# Minibinder replacements against UPF0102 protein C900_02111

Target, UPF0102 protein C900_02111 from Bacteroidota: MPKDKKTKTSSRKQEASHQKTGREGEAAACDFLIKKGYEILETNYRYKKSEIDIIAKKEQLLVFIEVKTKSYSSFGYPEEAVNTRKAQKVIEGAENYIYELNWEKNIRFDIIAIDNSTNEILHLEDAFY

Starting minibinder, 63 residues: PNFTEEEYKLYLETAKKIKELIEKHVPDEKDADLFYRVMNILPGDLIGYIALYKYIKKRYLGQ

Predicted complex (target, then binder):
């Protein structure tokens, strides 16, 4: 008596595994921000060609955060060294989020740098814009 | 090419200024070591280096 096999597709697991590597740094950043009193509003927010790692709020301040962990952008990659176009894309996504939320108060753009070898975190407030 | 000679020069100058700030104004070896490691997380990132420079100035020089 044959039965059809109904198993989960491997493509879903592969996607989860890939995001899990990138999300480990983002999860640590979220936990760090929550302990500092931030409310996490979005993770991996996407709009057109922009992606914002974390959008958070503390009091009357909306903060757009880029998480830097084990970056492969080395000194040998000049495009990464001075790529202001990436910052412009983050700003475009932030402007769309602000519009959709009807946010009229202060905003800030931050970087969270995480050393994966020690799990130490440095929060660089007001990093770009 | 995706960057200007001016932007690359600014990146190198910012890196030098960060190292000078750490040497002159960050007495705690643990904090200094963290800032050097963050520079290694941010290599080639002009905006990241400017942000780190501003952070150290604010924390240790009140600027």
């Amino acid at each position: 008596m044959p039965k059809d096999k109904k198993t989960k597709t491997s493509s879903r697991k592969q996607e989860a595994s890939h995001q899990k590597t990138g999300r480990e740094g983002e999860a640590a950043a979220c936990d760090f921000l929550i302990k500092k009193g931030y409310e996490i509003l979005e993770t991996n927010y996407r709009y057109k060609k922009s992606e914002i790692d974390i959008i958070a709020k503390k009091e009357q301040l909306l903060v757009f955060i880029e998480v830097k962990t084990k970056s492969y952008s080395s000194f040998g990659y000049p495009e990464e060294a001075v790529n202001t176009r990436k910052a412009q894309k983050v700003i475009e996504g932030a402007e769309n989020y602000i519009y959709e939320l009807n946010w009229e108060k202060n905003i800030r753009f931050d970087i969270i740098a995480i050393d994966n070898s020690t799990n130490e975190i440095l929060h660089l407030e007001d990093a770009f814009y | 090419p995706n960057f200007t000679e001016e932007e690359y020069k600014l990146y190198l100058e910012t890196a030098k200024k960060i190292k000078e700030l750490i040497e002159k104004h960050v007495p705690d070896e643990k904090d200094a070591d963290l800032f050097y490691r963050v520079m290694n997380i941010l290599p080639g990132d002009l905006i990241g280096y400017i942000a780190l420079y501003k952070y150290i100035k604010k924390r240790y020089l009140g600027q």

The site spans a strand surface of the target, including Lys68, Ala113, Asp115, Glu120, Leu122 and Leu124, and the neighbouring loops that carry Phe75, Val82 and Phe128. The binder's second and third helices lie against the strands, while its N-terminus and first helix reach Val82 and Phe75.

All structures and binding effects here come from computer modelling, with nothing measured. Each trial is made on the running best and compared with it.

## Trial 1: Ile41Lys

When introduced into this binder, Ile41Lys is predicted to impair binding. Ile41, in helix 2, rests against the target's Lys68, Thr69 and Asp115, and the lysine variant cannot be placed reliably. Although those neighbours are polar, the spot probably suits a compact nonpolar side chain, and a new positive charge may be repelled by Lys68. The starting design remains the running best.

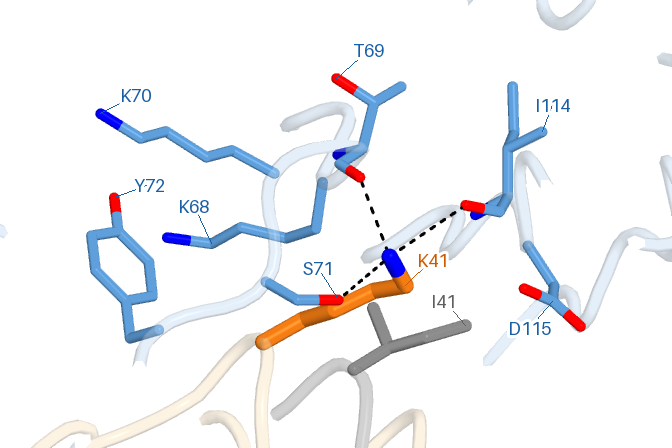
Ile41Lys near Lys68, Thr69 and Asp115, with the old side chain gray, the new one orange and target residues blue. These views use one predicted model apiece and draw its polar contacts as dashes; the text goes by what most predictions agree on, which may be fewer bonds.

## Trial 2: Arg37Phe

The expected effect of Arg37Phe on affinity is detrimental. Arg37, also in helix 2, forms salt bridges with the target's Asp115 and Glu120. With phenylalanine there, the binding geometry becomes uncertain, plausibly because a neutral ring leaves those carboxylates without their partner. Arg37 stays.

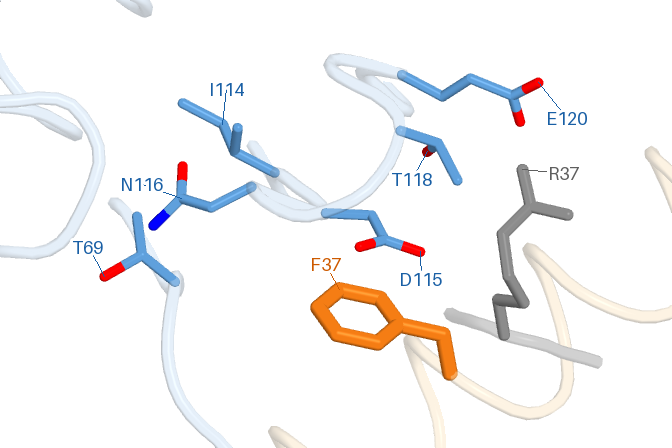
Arg37Phe beside the target's Asp115 and Glu120.

## Trial 3: Leu12Ile/Val38His/Ile47Val

The binder is altered by Leu12Ile/Val38His/Ile47Val, and its predicted grip on the target loosens. In the running best, Leu12 grazes the target's Phe75, Val38 sits against Ala113 and Leu122, and Ile47 meets Phe128. The variant has no dependable placement. A polar ring in valine's small nonpolar space is a reasonable suspect, but the effects cannot be separated. None is kept.

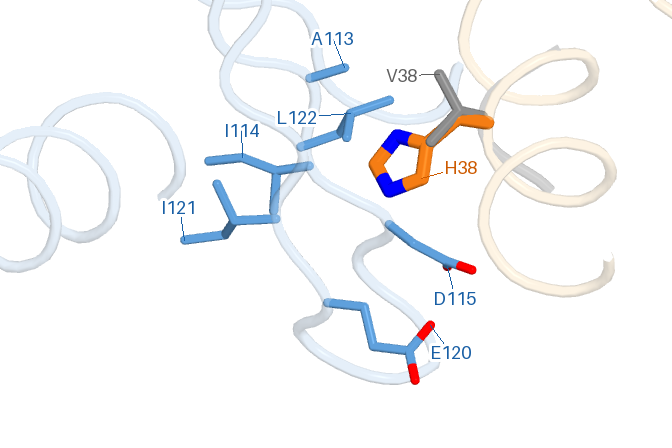
Val38His next to the target's Ala113 and Leu122.

## Trial 4: Asn2His/Val38Tyr/Gly44Leu

With Asn2His/Val38Tyr/Gly44Leu, the modelled outcome for binding is a steep decline. Asn2 lies at the edge of the target's Glu79 and Val82, and Gly44, in the loop after helix 2, skims Phe75, Ala81 and Val82. No clear complex emerges. Tyrosine may crowd Ala113 and Leu122, or leucine may obstruct a loop that passes close to the target. The set is dropped.

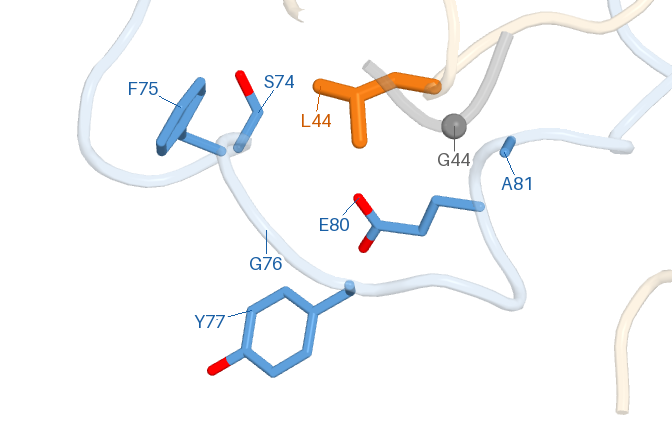
Gly44Leu near the target's Phe75, Gly76 and Ala81.

## Trial 5: Leu34Asn

Leu34Asn gives a much worse binder in the prediction. Leu34, in helix 2, leans on the target's Glu120, and the asparagine variant finds no settled position. Asparagine offers less nonpolar surface and favors helices less than leucine does, so either loss could matter. The replacement is discarded.

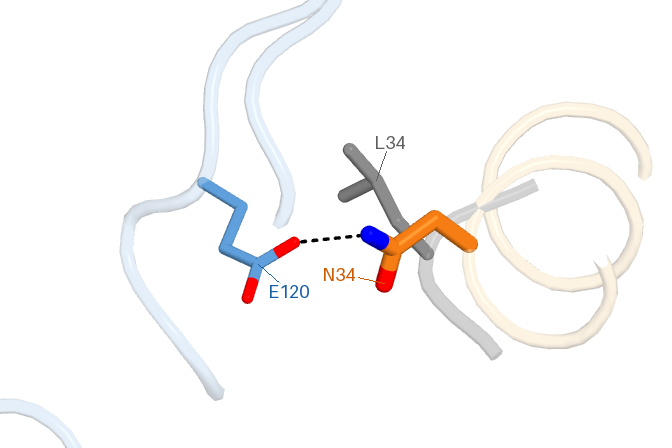
Leu34Asn beside the target's Glu120.

## Trial 6: Glu7Arg/Leu52Gly

Introducing Glu7Arg/Leu52Gly is predicted to impair binding severely. Glu7, in helix 1, has only marginal contact with the target's Thr84, whereas Leu52, in helix 3, lies against Leu124. How the variant would dock is unclear. Glycine removes that hydrophobic contact and tends to destabilize helices, though the charge reversal may also contribute. Neither is retained.

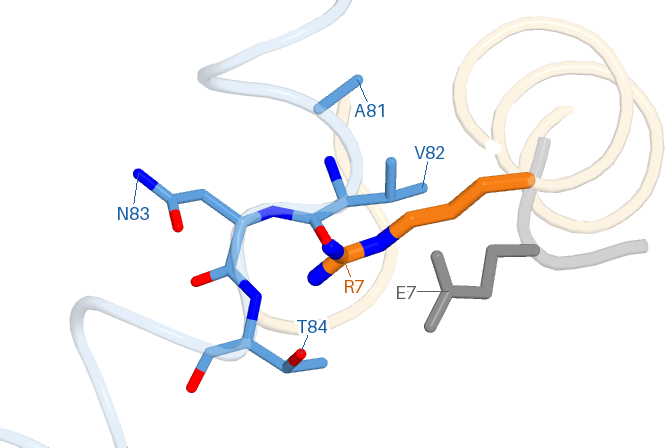
Glu7Arg laid onto the earlier design's pose, near the target's Asn83 and Thr84.

## Trial 7: Leu34Phe/Lys54Arg

The computed effect of Leu34Phe/Lys54Arg on affinity is beneficial. Where Leu34 reaches only the target's Glu120, Phe34 extends over Ile121 and Leu122 as well. Arg54, in helix 3, keeps lysine's hydrogen bond to the Asp126 backbone and adds contact with Tyr129. Meanwhile, the binder's Val38 loses Ala113 and its Leu52 loses Leu124.

Both larger side chains cover more of the target, which may outweigh those losses, but their shares are unknown. This variant becomes the running best.

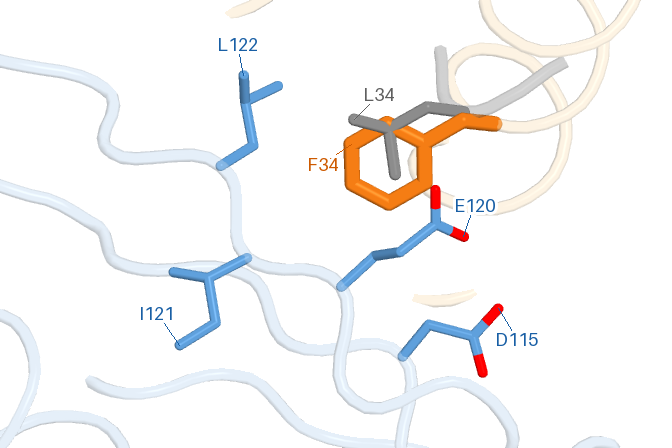
Leu34Phe along the target's Glu120, Ile121 and Leu122.

## Trial 8: Ile41Glu/Pro43Arg

Ile41Glu/Pro43Arg weakens the binder's modelled hold on the target. Ile41 here nestles among the target's Lys68, Thr69, Lys70, Ala113 and Asp115. Glu41 keeps contact with Lys70 and hydrogen bonds to its backbone, but brings a negative charge close to Asp115. Arg43 meets Tyr72, where proline only brushed Glu80. Elsewhere, the binder's Arg37 gains packing against Asp115 and its Phe34 slips off Ile121.

Lost packing and repulsion at position 41 would fit the lysine result, although Arg43 may share the blame. The pair is dropped.

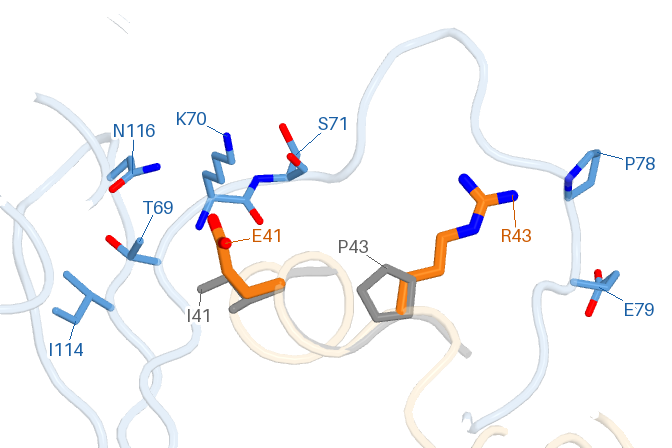
Ile41Glu/Pro43Arg near the target's Thr69, Lys70 and Pro78.

## Trial 9: Glu7Ser/Asp45Arg/Ile50Lys

The binder receives Glu7Ser/Asp45Arg/Ile50Lys, and predicted binding falls sharply. Glu7 lightly contacts the target's Asn83 and Thr84, Ile50 has no consistent target partner, and Asp45, in the loop before helix 3, forms a salt bridge with Lys68. The variant's position is unresolved. Turning that bridge into a pair of positive charges is a likely cause, though not isolated here. The running best is unchanged.

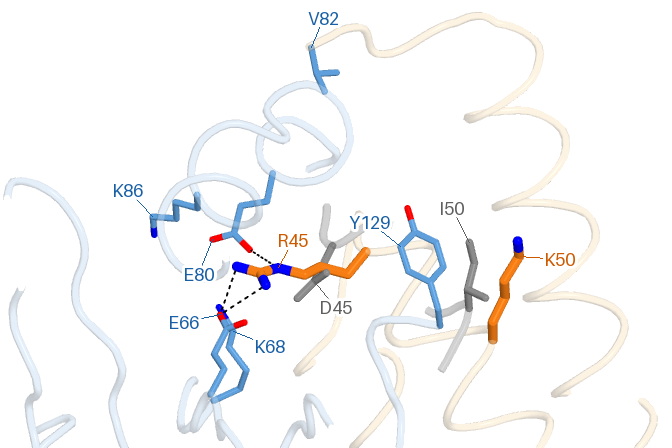
Asp45Arg/Ile50Lys with the target's Glu66, Lys68, Val82 and Tyr129.

## Trial 10: Arg37Phe

Arg37Phe, now alongside Phe34 and Arg54, makes a far worse binder by prediction. The salt bridges to the target's Asp115 and Glu120 disappear and the binder shifts, bringing Phe37 against Phe75, Ile114 and Asp115. The binder's Phe34 gains Asp115 and Val38 regains Ala113, but Ile41 loses Asp115 and Asp31 approaches the like-charged Glu120. New packing apparently cannot substitute for the charge pairing, so Arg37 stays.

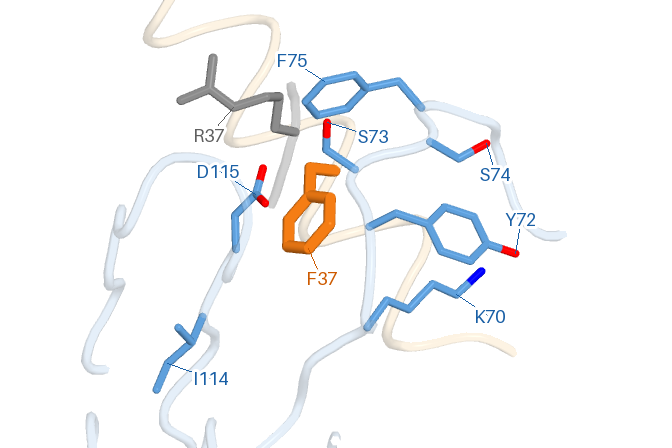
Arg37Phe among the target's Phe75, Ile114 and Asp115.

## Trial 11: Pro1Ser/Asn2Pro/Phe35Tyr

When introduced together, Pro1Ser/Asn2Pro/Phe35Tyr are expected to improve binding. The binder's first residue trades glancing contact with the target's Ala81 and Asn83 for a similarly light one with Arg85. The backbone hydrogen bond at position 2 moves from Asn83 to Arg85. Tyr35, in helix 2, lies on Leu122 as phenylalanine did, and the binder's Leu52 recovers Leu124.

Proline may hold the N-terminus in a useful shape, but the contacts do not single out a cause. All three replacements enter the running best.

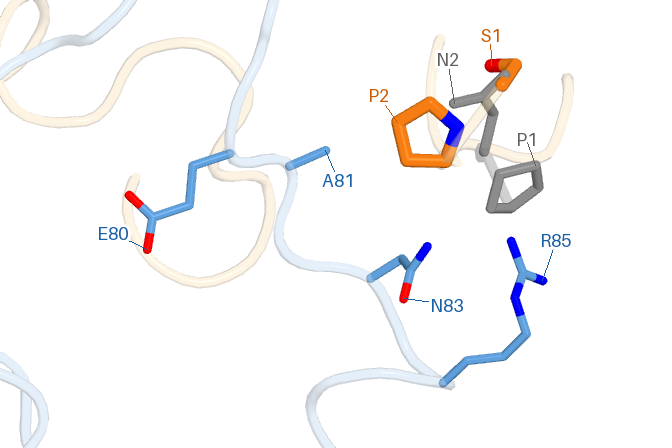
Pro1Ser/Asn2Pro beside the target's Ala81, Asn83 and Arg85.

## Trial 12: Pro43Ala

The predicted effect of Pro43Ala on affinity is strongly beneficial. Neither side chain does much directly: proline skims the target's Glu80, and alanine skims Gly76 and Pro78. The gains lie elsewhere in the binder. Leu46 forms a backbone-to-backbone hydrogen bond with the target's Val82, Ser1 makes a backbone hydrogen bond to Asn83, and Phe3 settles against Asn83.

Removing the rigid proline ring probably lets the binder's loop fit the target's more closely. Ala43 is carried forward.

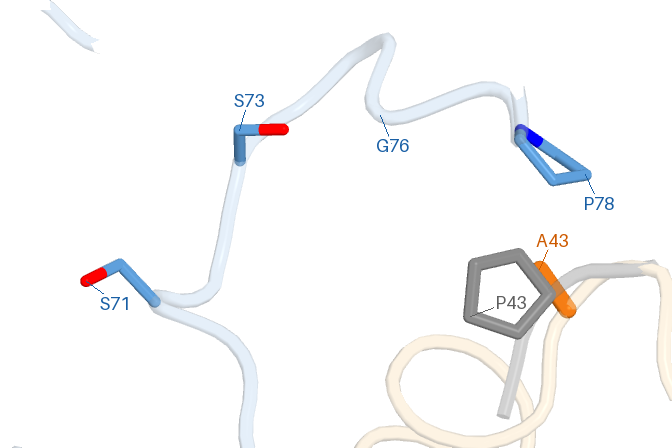
Pro43Ala near the target's Gly76 and Pro78.

## Trial 13: Leu52His

The binder is altered by Leu52His, which greatly loosens its computed grip. Leu52 contacts the target's Leu124, and with histidine no trustworthy arrangement is found. A flat, polar ring is presumably a poor partner for leucine. Together with the glycine variant, this suggests a need for aliphatic bulk here. Leu52 is retained.

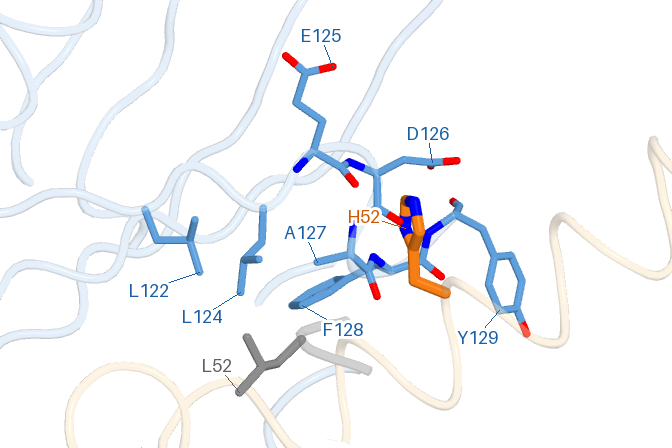
Leu52His laid onto the earlier design's pose, near the target's Leu122 and Leu124.

## Trial 14: Asp45Ala

The change Asp45Ala brings a large decline in predicted binding. Asp45 pairs with the target's Lys68 and also rests against Val82, while the alanine variant has no well-defined placement. This time the position changes alone and no opposing charge is added, so losing the carboxylate appears costly in itself. Asp45 stays.

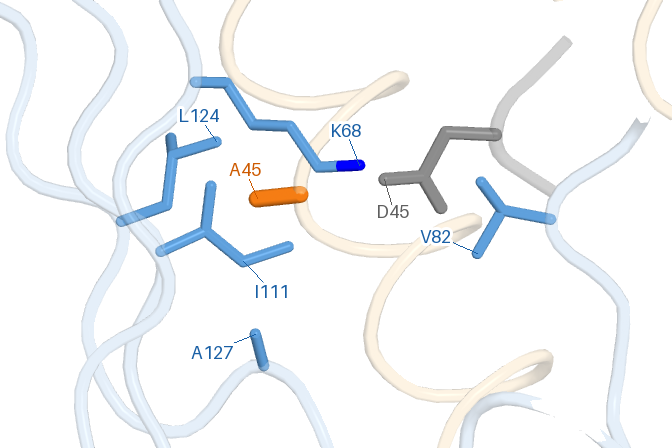
Asp45Ala laid onto the earlier design's pose, beside the target's Lys68 and Val82.

## Trial 15: Asn40Asp

Asn40Asp leaves predicted binding about the same. Asn40, in helix 2, only fringes the target's Lys70, Ser71 and Tyr72, whereas Asp40 forms a salt bridge with Lys70. A bridge at the rim may gain little, because water competes for both charges. The running best keeps Asn40.

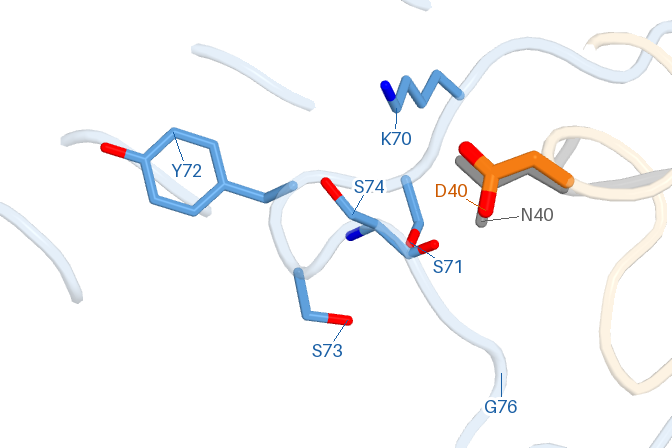
Asn40Asp next to the target's Lys70, Ser71 and Tyr72.

## Trial 16: Ile41Ser/Ile47Val

Introducing Ile41Ser/Ile47Val is predicted to impair binding heavily. Ile41 fits against the target's Lys68, Thr69 and Asp115, and Ile47, in helix 3, against Phe128. The variant cannot be positioned with any certainty. Both replacements remove nonpolar bulk. Serine's failure would agree with the other polar residues at position 41, but valine is never tested alone and may contribute. Neither is kept.

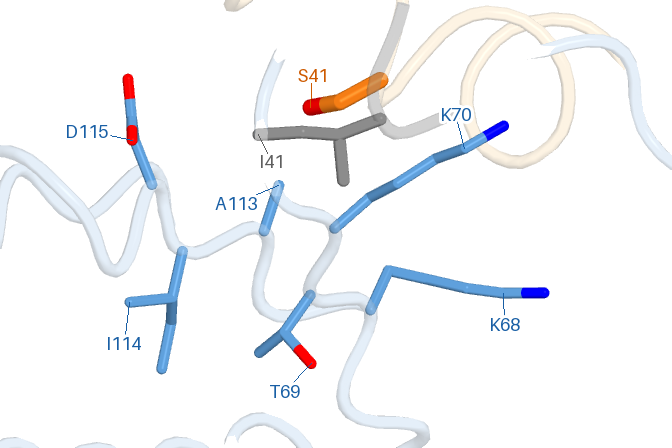
Ile41Ser laid onto the earlier design's pose, near the target's Lys68, Thr69 and Asp115.

## The resulting design

The overall best comes from trial 12 and carries Pro1Ser/Asn2Pro/Leu34Phe/Phe35Tyr/Pro43Ala/Lys54Arg. It is predicted to bind far better than the start, with a confidently modelled interface.

Final sequence: SPFTEEEYKLYLETAKKIKELIEKHVPDEKDADFYYRVMNILAGDLIGYIALYRYIKKRYLGQ

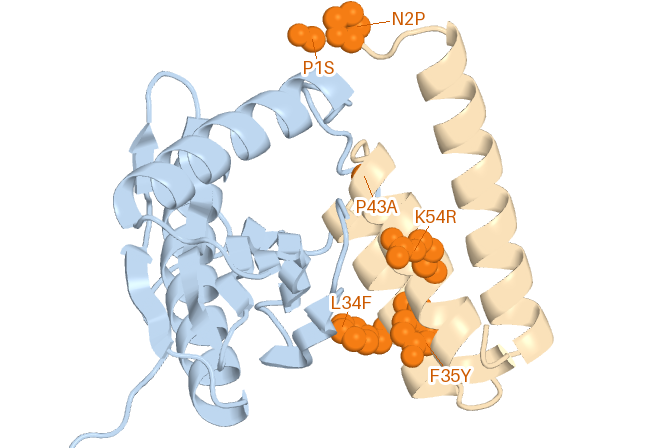
The whole final complex, with the target pale blue, the binder pale orange and side chains that differ from the start as orange spheres.

## What this target wants from a binder

The predictions favor charged anchors around a nonpolar core. The binder's Arg37 pairs with the target's Asp115 and Glu120, and its Asp45 with Lys68. Ile41 supplies nonpolar bulk between these anchors, and Leu52 meets the target's Leu124. The binder's Phe34, Tyr35, Val38 and Tyr55 cover Leu122, while Ile47 meets Phe128 and Arg54 reaches the Asp126 backbone. Phe34, Tyr35 and Arg54 are supported only as parts of combined changes.

The models also favor a close backbone fit along the target's Val82 to Arg85. Alanine suits binder position 43 better than proline, and in the final design Gly44 and Leu46 hydrogen bond to Val82, while the N-terminus engages Asn83 and Arg85.

The predictions argue against removing either charged anchor or putting polar residues at binder positions 34, 41 and 52. Large rings at 38, leucine at 44 and valine at 47 are also suspect, although each appears only with other replacements. An extra salt bridge to the target's Lys70 brings no expected gain.